# Reading a minibinder's interface with a DUF4339 protein

The target, a DUF4339 domain-containing protein from Vallitalea: MNDIGWYLHNTVKQMGPFHIEDIIALINNKQIEINGTYVWKDGYEDWILLKDDKTFVDPIKNNYNEILDINSASYDELINVLKLDSESITNLITERIRNRFTDVYELTERIGLKPHQLNNIRKLDNITFGD

The starting minibinder, 82 residues long: GKFKIPLLPPPGWKRAGKKPKIFYLSKIIAVVSAEMIDRKGELVYVTAIAELDKNGNIELTIFPFSSKKDADRLERRLRRLQ

Predicted complex (target, then binder):
């Protein structure tokens, strides 16, 4: 079975085609921004978050510590980790009460973050968007 | 020879129905122009730079524009780089 044909996307760059083993190696070496990277192969309806793809869930769990849950973290935890101003964190907490955030791109759009703020947050390897 | 460039819509975007145009600058660099529909359903004009690495993988850097004029300006600038 030929396993080449996997692609990665972070909304700015598309990368591939990869063999499945290439992507697993990137995960094992922590070379992927797991909160901002999508994966696709022929047959998928759309891109899905890499960490939500059943093929890659276990490698990601084994290599990344997602300590801060954006949907439940305290104001102090958020301001210290996200390095946003107090107004942005207040807006984050207000917005998550209305609806949870599902990924970093939704977070950015709903609370009005600038591109450089998105870029900084998607590089974090210690955040998650839990239930 | 010319390397194959499969430009896909970004997550949540769709194709606008026209085939992308590809302008090869070298054996390892190309410029791609395409029209897509973003998550809001709006037509977006894309200029992308395709770079072929030594392993045969392609990195596409995507520049979206709301204006065809702006996308074409970047495309023309890139094509003049030889």
């Amino acid at each position: 079975m030929n396993d080449i044909g996997w692609y990665l996307h972070n909304t700015v760059k598309q990368m591939g085609p990869f063999h499945i083993e290439d992507i697993i190696a990137l995960i094992n070496n922590k070379q992927i921004e797991i909160n901002g990277t999508y994966v696709w192969k022929d047959g998928y309806e759309d891109w899905i978050l890499l960490k939500d793809d059943k093929t890659f869930v276990d490698p990601i769990k084994n290599n990344y510590n997602e300590i801060l849950d954006i949907n439940s973290a305290s104001y102090d935890e958020l301001i210290n980790v996200l390095k946003l101003d107090s107004e942005s964190i207040t807006n984050l907490i207000t917005e998550r009460i209305r609806n949870r955030f599902t990924d970093v791109y939704e977070l950015t759009e709903r609370i009005g973050l600038k591109p450089h703020q998105l870029n900084n947050i998607r590089k974090l390897d210690n955040i998650t968007f839990g239930d | 020879g010319k390397f194959k460039i499969p430009l896909l819509p970004p997550p949540g975007w769709k194709r606008a129905g026209k085939k992308p145009k590809i302008f090869y600058l070298s054996k390892i660099i190309a410029v791609v122009s395409a029209e897509m529909i973003d998550r809001k359903g709006e037509l977006v004009y894309v200029t992308a730079i395709a770079e072929l690495d030594k392993n045969g993988n392609i990195e596409l850097t995507i520049f979206p524009f709301s204006s065809k004029k702006d996308a074409d300006r970047l495309e023309r600038r890139l094509r003049r780089l030889q």

In the starting model, a proline-rich binder loop (positions 6 to 12) lies across target Tyr7, His9, Tyr38, Trp40 and Trp47. The binder's fourth strand (57 to 62) pairs with the backbone of target Val12, Gln14 and Gly16.

All structures and outcomes here are computed, with nothing measured in a lab. Each mutant is built on and compared with the incumbent, the best design so far. Residues belong to the binder unless marked as the target's.

## The loop and the paired strand

Problem: Leu7 grazes target Gln14, Asn57 rests on target Phe18, and Ile58 pairs with target Gly16. With Leu7His/Asn57Thr/Ile58Val, would binding stay the same?

Solution: No, predicted binding drops sharply. The binder can no longer be placed reliably, so contacts cannot tell us which swap is responsible.

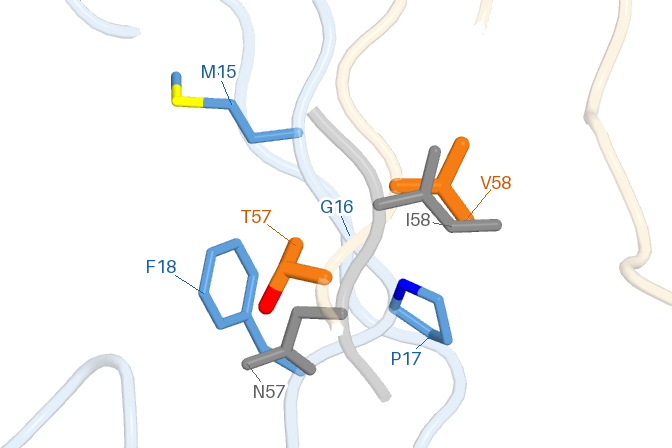
Asn57Thr/Ile58Val near target Gly16 and Phe18, with old side chains gray, new ones orange and target residues blue. Dashes in these pictures mark polar contacts in a single prediction; the text counts only contacts that most of the models share.

Problem: Pro11 nestles among target His9, Tyr38 and Trp47, while Ile58 bonds to target Gly16. Is Pro11Ile/Ile58Thr likely to harm binding?

Solution: Yes, the predicted harm is severe, and no convincing complex forms. Proline's compact ring may suit those aromatics better than branched isoleucine, though Thr58 could contribute.

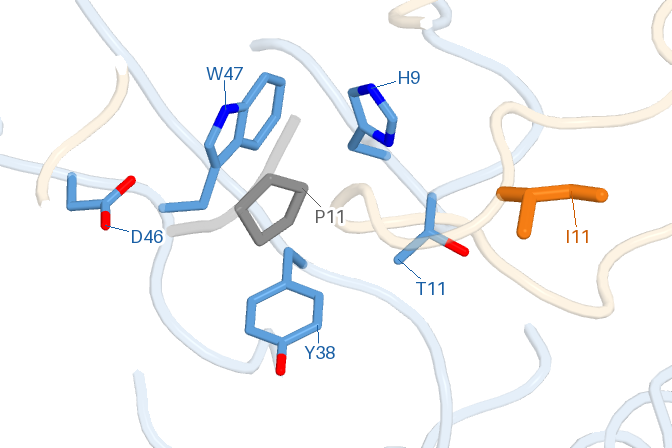
Pro11Ile overlaid on the earlier pose, among target His9, Tyr38 and Trp47.

Problem: Asn57 touches target Phe18, and Ile58 holds the backbone of target Gly16. Does Asn57Arg/Ile58Val improve binding, or is it a liability?

Solution: It improves predicted binding and becomes the incumbent. Arg57 lies against target Gly16 and Phe18 and forms a salt bridge with target Asp22, while Val58 keeps the backbone bond. Arginine's reach and charge are a plausible explanation, although neither swap is tested alone.

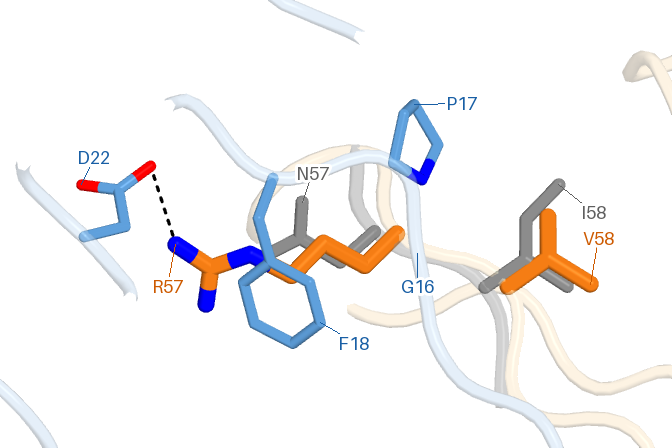
Asn57Arg/Ile58Val beside target Gly16, Phe18 and Asp22.

Problem: Pro10 leans on target His9, while Ile29 and Arg79 make no lasting contact. Briefly, what does Pro10Phe/Ile29Thr/Arg79Lys do to binding?

Solution: It improves in the model, and all three swaps carry forward. Phe10 still meets target His9, perhaps offering its ring a broader surface. Thr29 and Lys79 stay off the interface but could act indirectly.

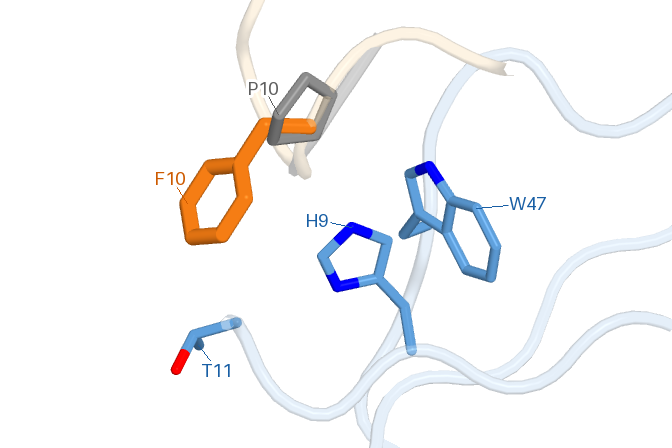
Pro10Phe with target His9, Thr11 and Trp47.

Problem: The backbones of Pro9, Leu60 and Ile62 bond to target Trp47, Gln14 and Val12, respectively, and Leu60 also presses against that glutamine. Is Pro9Ala/Leu60Phe/Ile62Leu an upgrade?

Solution: No, it is a large predicted downgrade, with no dependable binding geometry. Alanine may loosen the loop, or phenylalanine may crowd the paired strands.

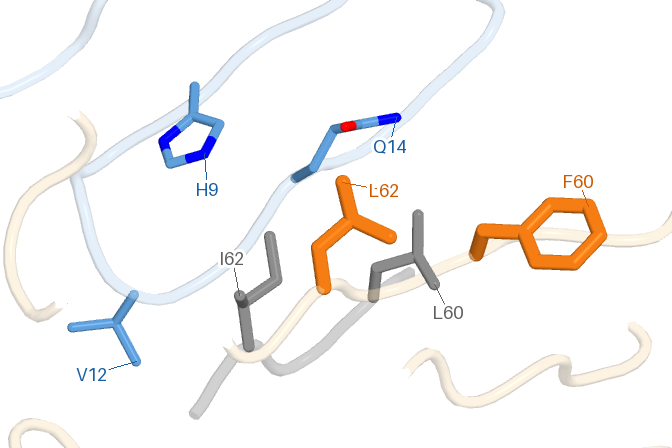
Leu60Phe/Ile62Leu overlaid on the earlier pose, near target His9, Val12 and Gln14.

Problem: Leu7 brushes target Gln14, Leu60 sits against it, and Phe10 meets target His9. Would Leu7Gln/Phe10Tyr/Leu60His leave binding unchanged?

Solution: No, computed binding falls steeply, and the binder's position becomes uncertain. All three swaps add polar groups, which may be costly to bury without hydrogen-bond partners.

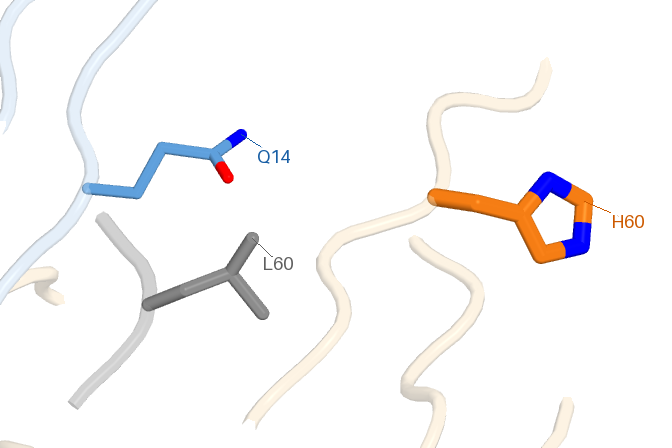
Leu60His overlaid on the earlier pose, next to target Gln14.

## The front of the loop

Problem: Pro6 rests on target Tyr7, and its backbone bonds to target Gln14. Ser66 and Leu74 have no steady target partner. Is Pro6Leu/Ser66Lys/Leu74Lys likely to hurt?

Solution: No, it is predicted to help, and this mutant takes over as incumbent. Leu6 keeps the same partners and neither lysine gains one, so the contacts offer no clear explanation. Added positive charge might suit this acidic target.

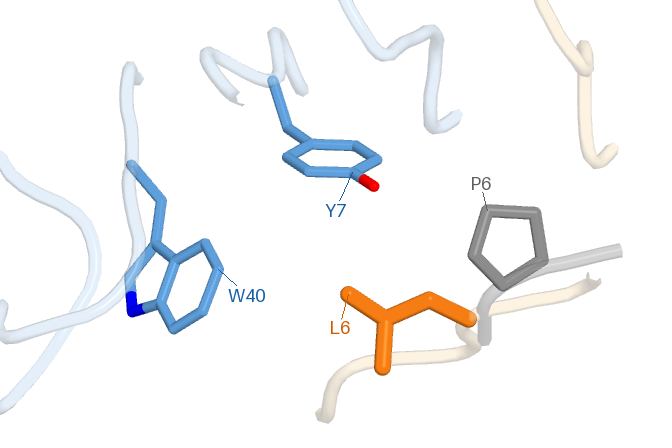
Pro6Leu beside target Tyr7 and Trp40.

Problem: Leu6 contacts target Tyr7 and Gln14, Leu7 skims that glutamine, and Thr61 leans on target Lys13. Is Leu6Gln/Leu7Gln/Thr61Glu an improvement or a liability?

Solution: It is a major predicted liability. The glutamines keep the old contacts, but Glu61 only grazes target Val12 and Lys13. Phe10 loses a contact the incumbent makes with target Thr11, while Ile62 gains target His9. Polar side chains may pack less well here.

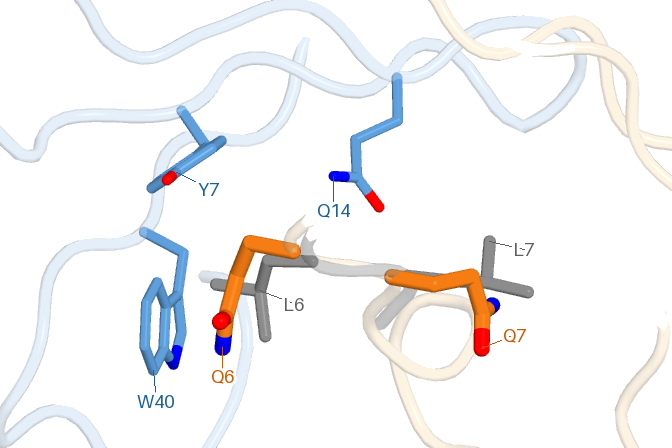
Leu6Gln/Leu7Gln near target Tyr7, Gln14 and Trp40.

Problem: Neither Ile5 in the loop nor Arg77 in the helix consistently touches the target. In short, how does Ile5Val/Arg77Lys affect binding?

Solution: Essentially no effect is predicted, and the incumbent stays. Both replacements preserve the original chemistry and remain off the interface, which probably explains the tie.

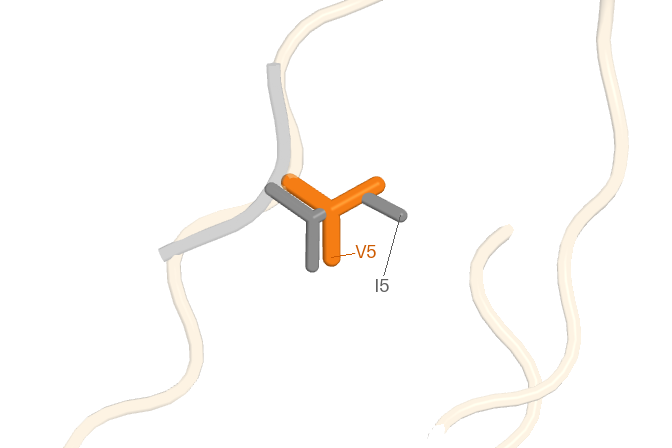
Ile5Val, with no target residue close enough to draw.

## The aromatic patch and the strand's far end

Problem: Leu8 lies against target Gln14, Trp40 and Trp47, and Phe10 against target His9 and Thr11. Ile62 pairs with target Val12. Does Leu8Asn/Phe10Gln/Ile62Asp upgrade the incumbent?

Solution: No, the model shows a steep downgrade. Asn8 keeps its backbone bond to target Gln14 but packs only against target Trp47, and Gln10 retains only target His9. Asp62 loses the strand bond. Leu6 picks up target Trp40, apparently too little to offset reduced hydrophobic cover and a frayed pairing.

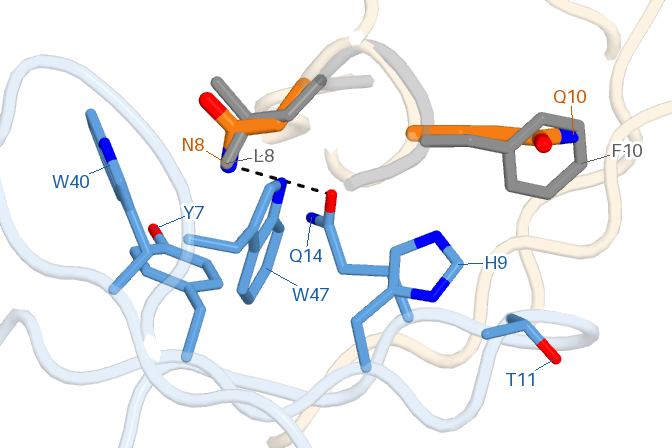
Leu8Asn/Phe10Gln among target His9, Gln14, Trp40 and Trp47.

Problem: Val58 and Ile62 pair with target Gly16 and Val12, while Thr61 touches target Lys13. If Val58Ile/Thr61Glu/Ile62Tyr were the only change, would binding hold steady?

Solution: No, it is expected to decrease. Those contacts all survive, Tyr62 adds packing and a hydrogen bond with target Gln14, and Leu6 reaches target Trp40. The contacts do not explain this loss: more of them need not mean a better design.

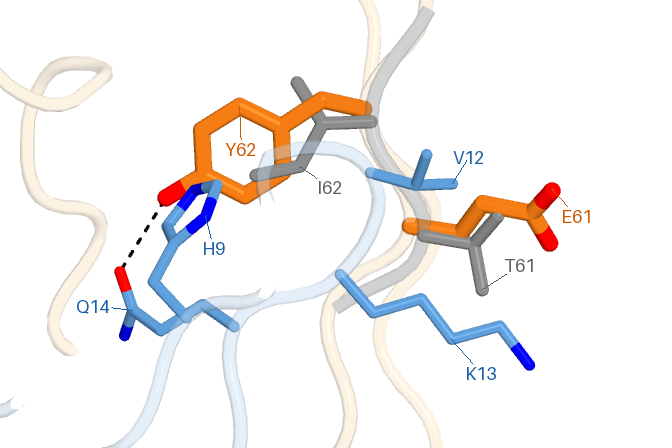
Thr61Glu/Ile62Tyr alongside target Val12, Lys13 and Gln14.

Problem: Pro9's backbone bonds to target Trp47, and Pro11 sits among target His9, Tyr38 and Trp47. Glu59 touches target Met15 and forms a salt bridge with target Lys13. Is Pro9Leu/Pro11Asn/Glu59Arg likely to be harmful?

Solution: Yes, the prediction is far worse and yields no trustworthy arrangement. Removing two prolines probably makes the loop floppier, and arginine would put a positive charge beside the target's lysine.

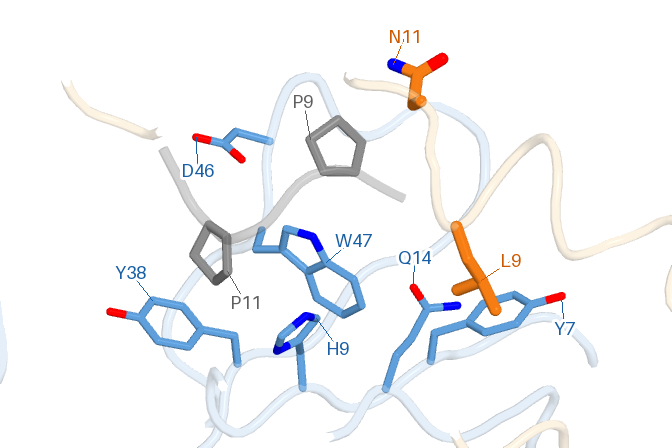
Pro9Leu/Pro11Asn overlaid on the earlier pose, near target His9, Tyr38 and Trp47.

Problem: Leu8 covers target Gln14, Trp40 and Trp47, Gly12's backbone bonds to target Asp46, and Glu59 engages target Lys13 and Met15. Does Leu8Asn/Gly12Tyr/Glu59Gln help or hinder?

Solution: It greatly hinders predicted binding, leaving the docking unresolved. Possible causes include lost hydrophobic contact, a missing salt bridge and a loop shape that needs glycine's flexibility.

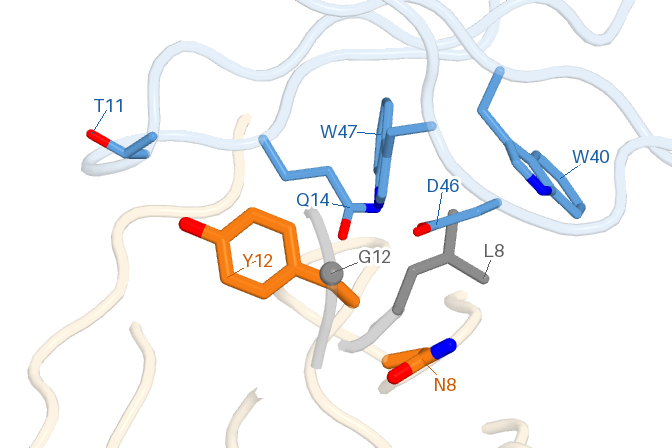
Leu8Asn/Gly12Tyr overlaid on the earlier pose, by target Trp40, Asp46 and Trp47.

## Around target Gln14 and Tyr7

Problem: Leu6 touches target Tyr7 and bonds to target Gln14, which Leu7 brushes and Leu60 presses against. Is Leu6Met/Leu7Pro/Leu60Ala a step up?

Solution: No, it is a big predicted step down. Met6 and Pro7 keep the old contacts, while Ala60 retains its backbone bond but loses its packing. Thr61 leaves target Lys13, and Ile62 gains target His9. Alanine may be too short, and proline may strain the loop.

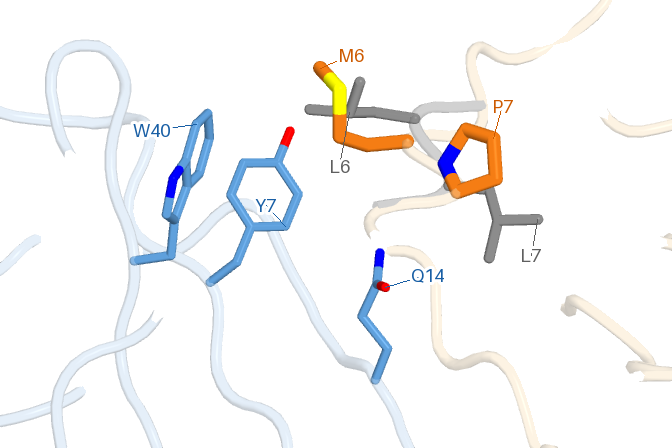
Leu6Met/Leu7Pro near target Tyr7, Gln14 and Trp40.

Problem: Gly1 has no stable contact, Phe10 meets target His9 and Thr11, and Leu60 rests on target Gln14. Briefly, what does Gly1Met/Phe10Pro/Leu60Ser mean for binding?

Solution: It impairs modelled binding. Met1 stays free, Pro10 keeps only target His9, and Ser60 keeps only its backbone bond, although Leu6 gains target Trp40. Lost packing is again a likely cause.

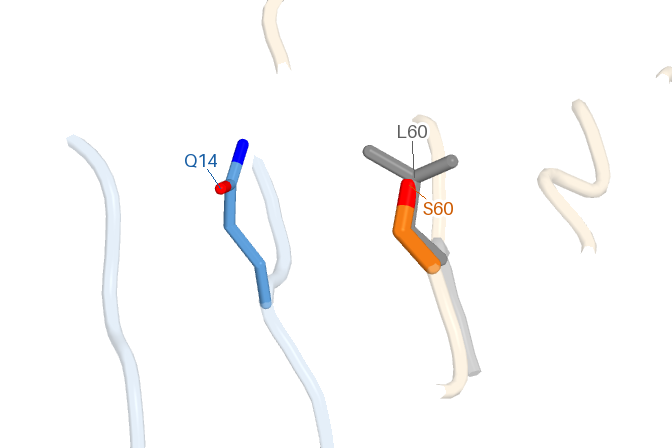
Leu60Ser next to target Gln14.

Problem: Leu6 contacts target Tyr7 and Gln14, Val58 pairs with target Gly16, and Thr61 touches target Lys13. Would binding be the same with Leu6Lys/Val58Ala/Thr61Leu?

Solution: No, it is predicted to weaken. Lys6 and Ala58 preserve the old contacts, Leu61 shifts to target Val12, and Leu8 gains target Tyr7. The cause is unclear, but the strand may miss valine and threonine, whose branching favors an extended backbone.

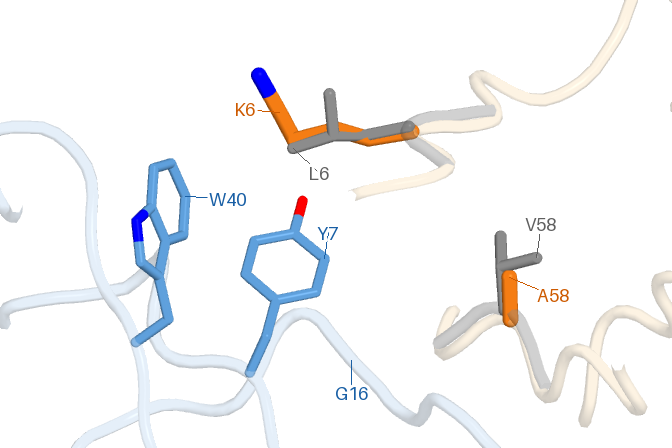
Leu6Lys/Val58Ala with target Tyr7, Gly16 and Trp40.

## The whole interface

The best design carries Asn57Arg/Ile58Val, Pro10Phe/Ile29Thr/Arg79Lys and Pro6Leu/Ser66Lys/Leu74Lys. Its interface is modelled with confidence, and its predicted binding is far better than the starting design's.

Its sequence: GKFKILLLPFPGWKRAGKKPKIFYLSKITAVVSAEMIDRKGELVYVTAIAELDKNGRVELTIFPFKSKKDADRKERRLKRLQ

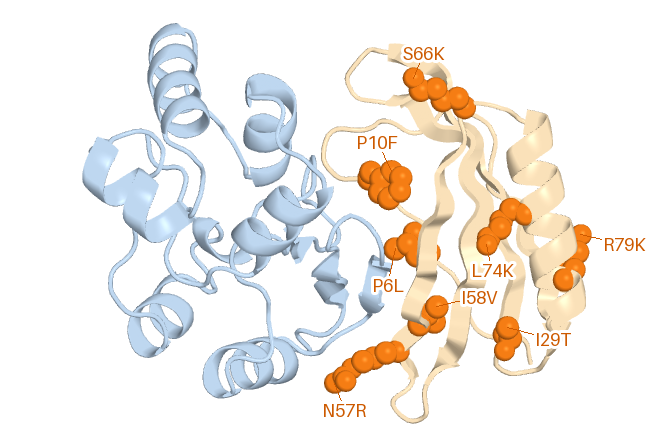
The final complex, with the target pale blue, the binder pale orange and side chains changed from the start as orange spheres.

In the loop, the predictions favor hydrophobic side chains on the target's aromatics: Leu6 on target Tyr7, Leu8 on target Trp40 and Trp47, and Phe10 on target His9. They also favor keeping Pro9, Pro11 and Gly12, which contact the target and probably set the loop's shape.

Along the strand, they favor backbone pairing through Val58, Leu60 and Ile62, with Thr61 against target Lys13. Position 60 seems to want a medium-sized aliphatic side chain, since mutants with aromatic or small residues there all fare worse. Complementary charges complete the fit, with Arg57 facing target Asp22 and Glu59 facing target Lys13.

The predictions discourage polar replacements for the loop's leucines, removing the negative charge at 59, and acids at 61 or 62. Because every mutant combines swaps, each of these preferences remains an inference.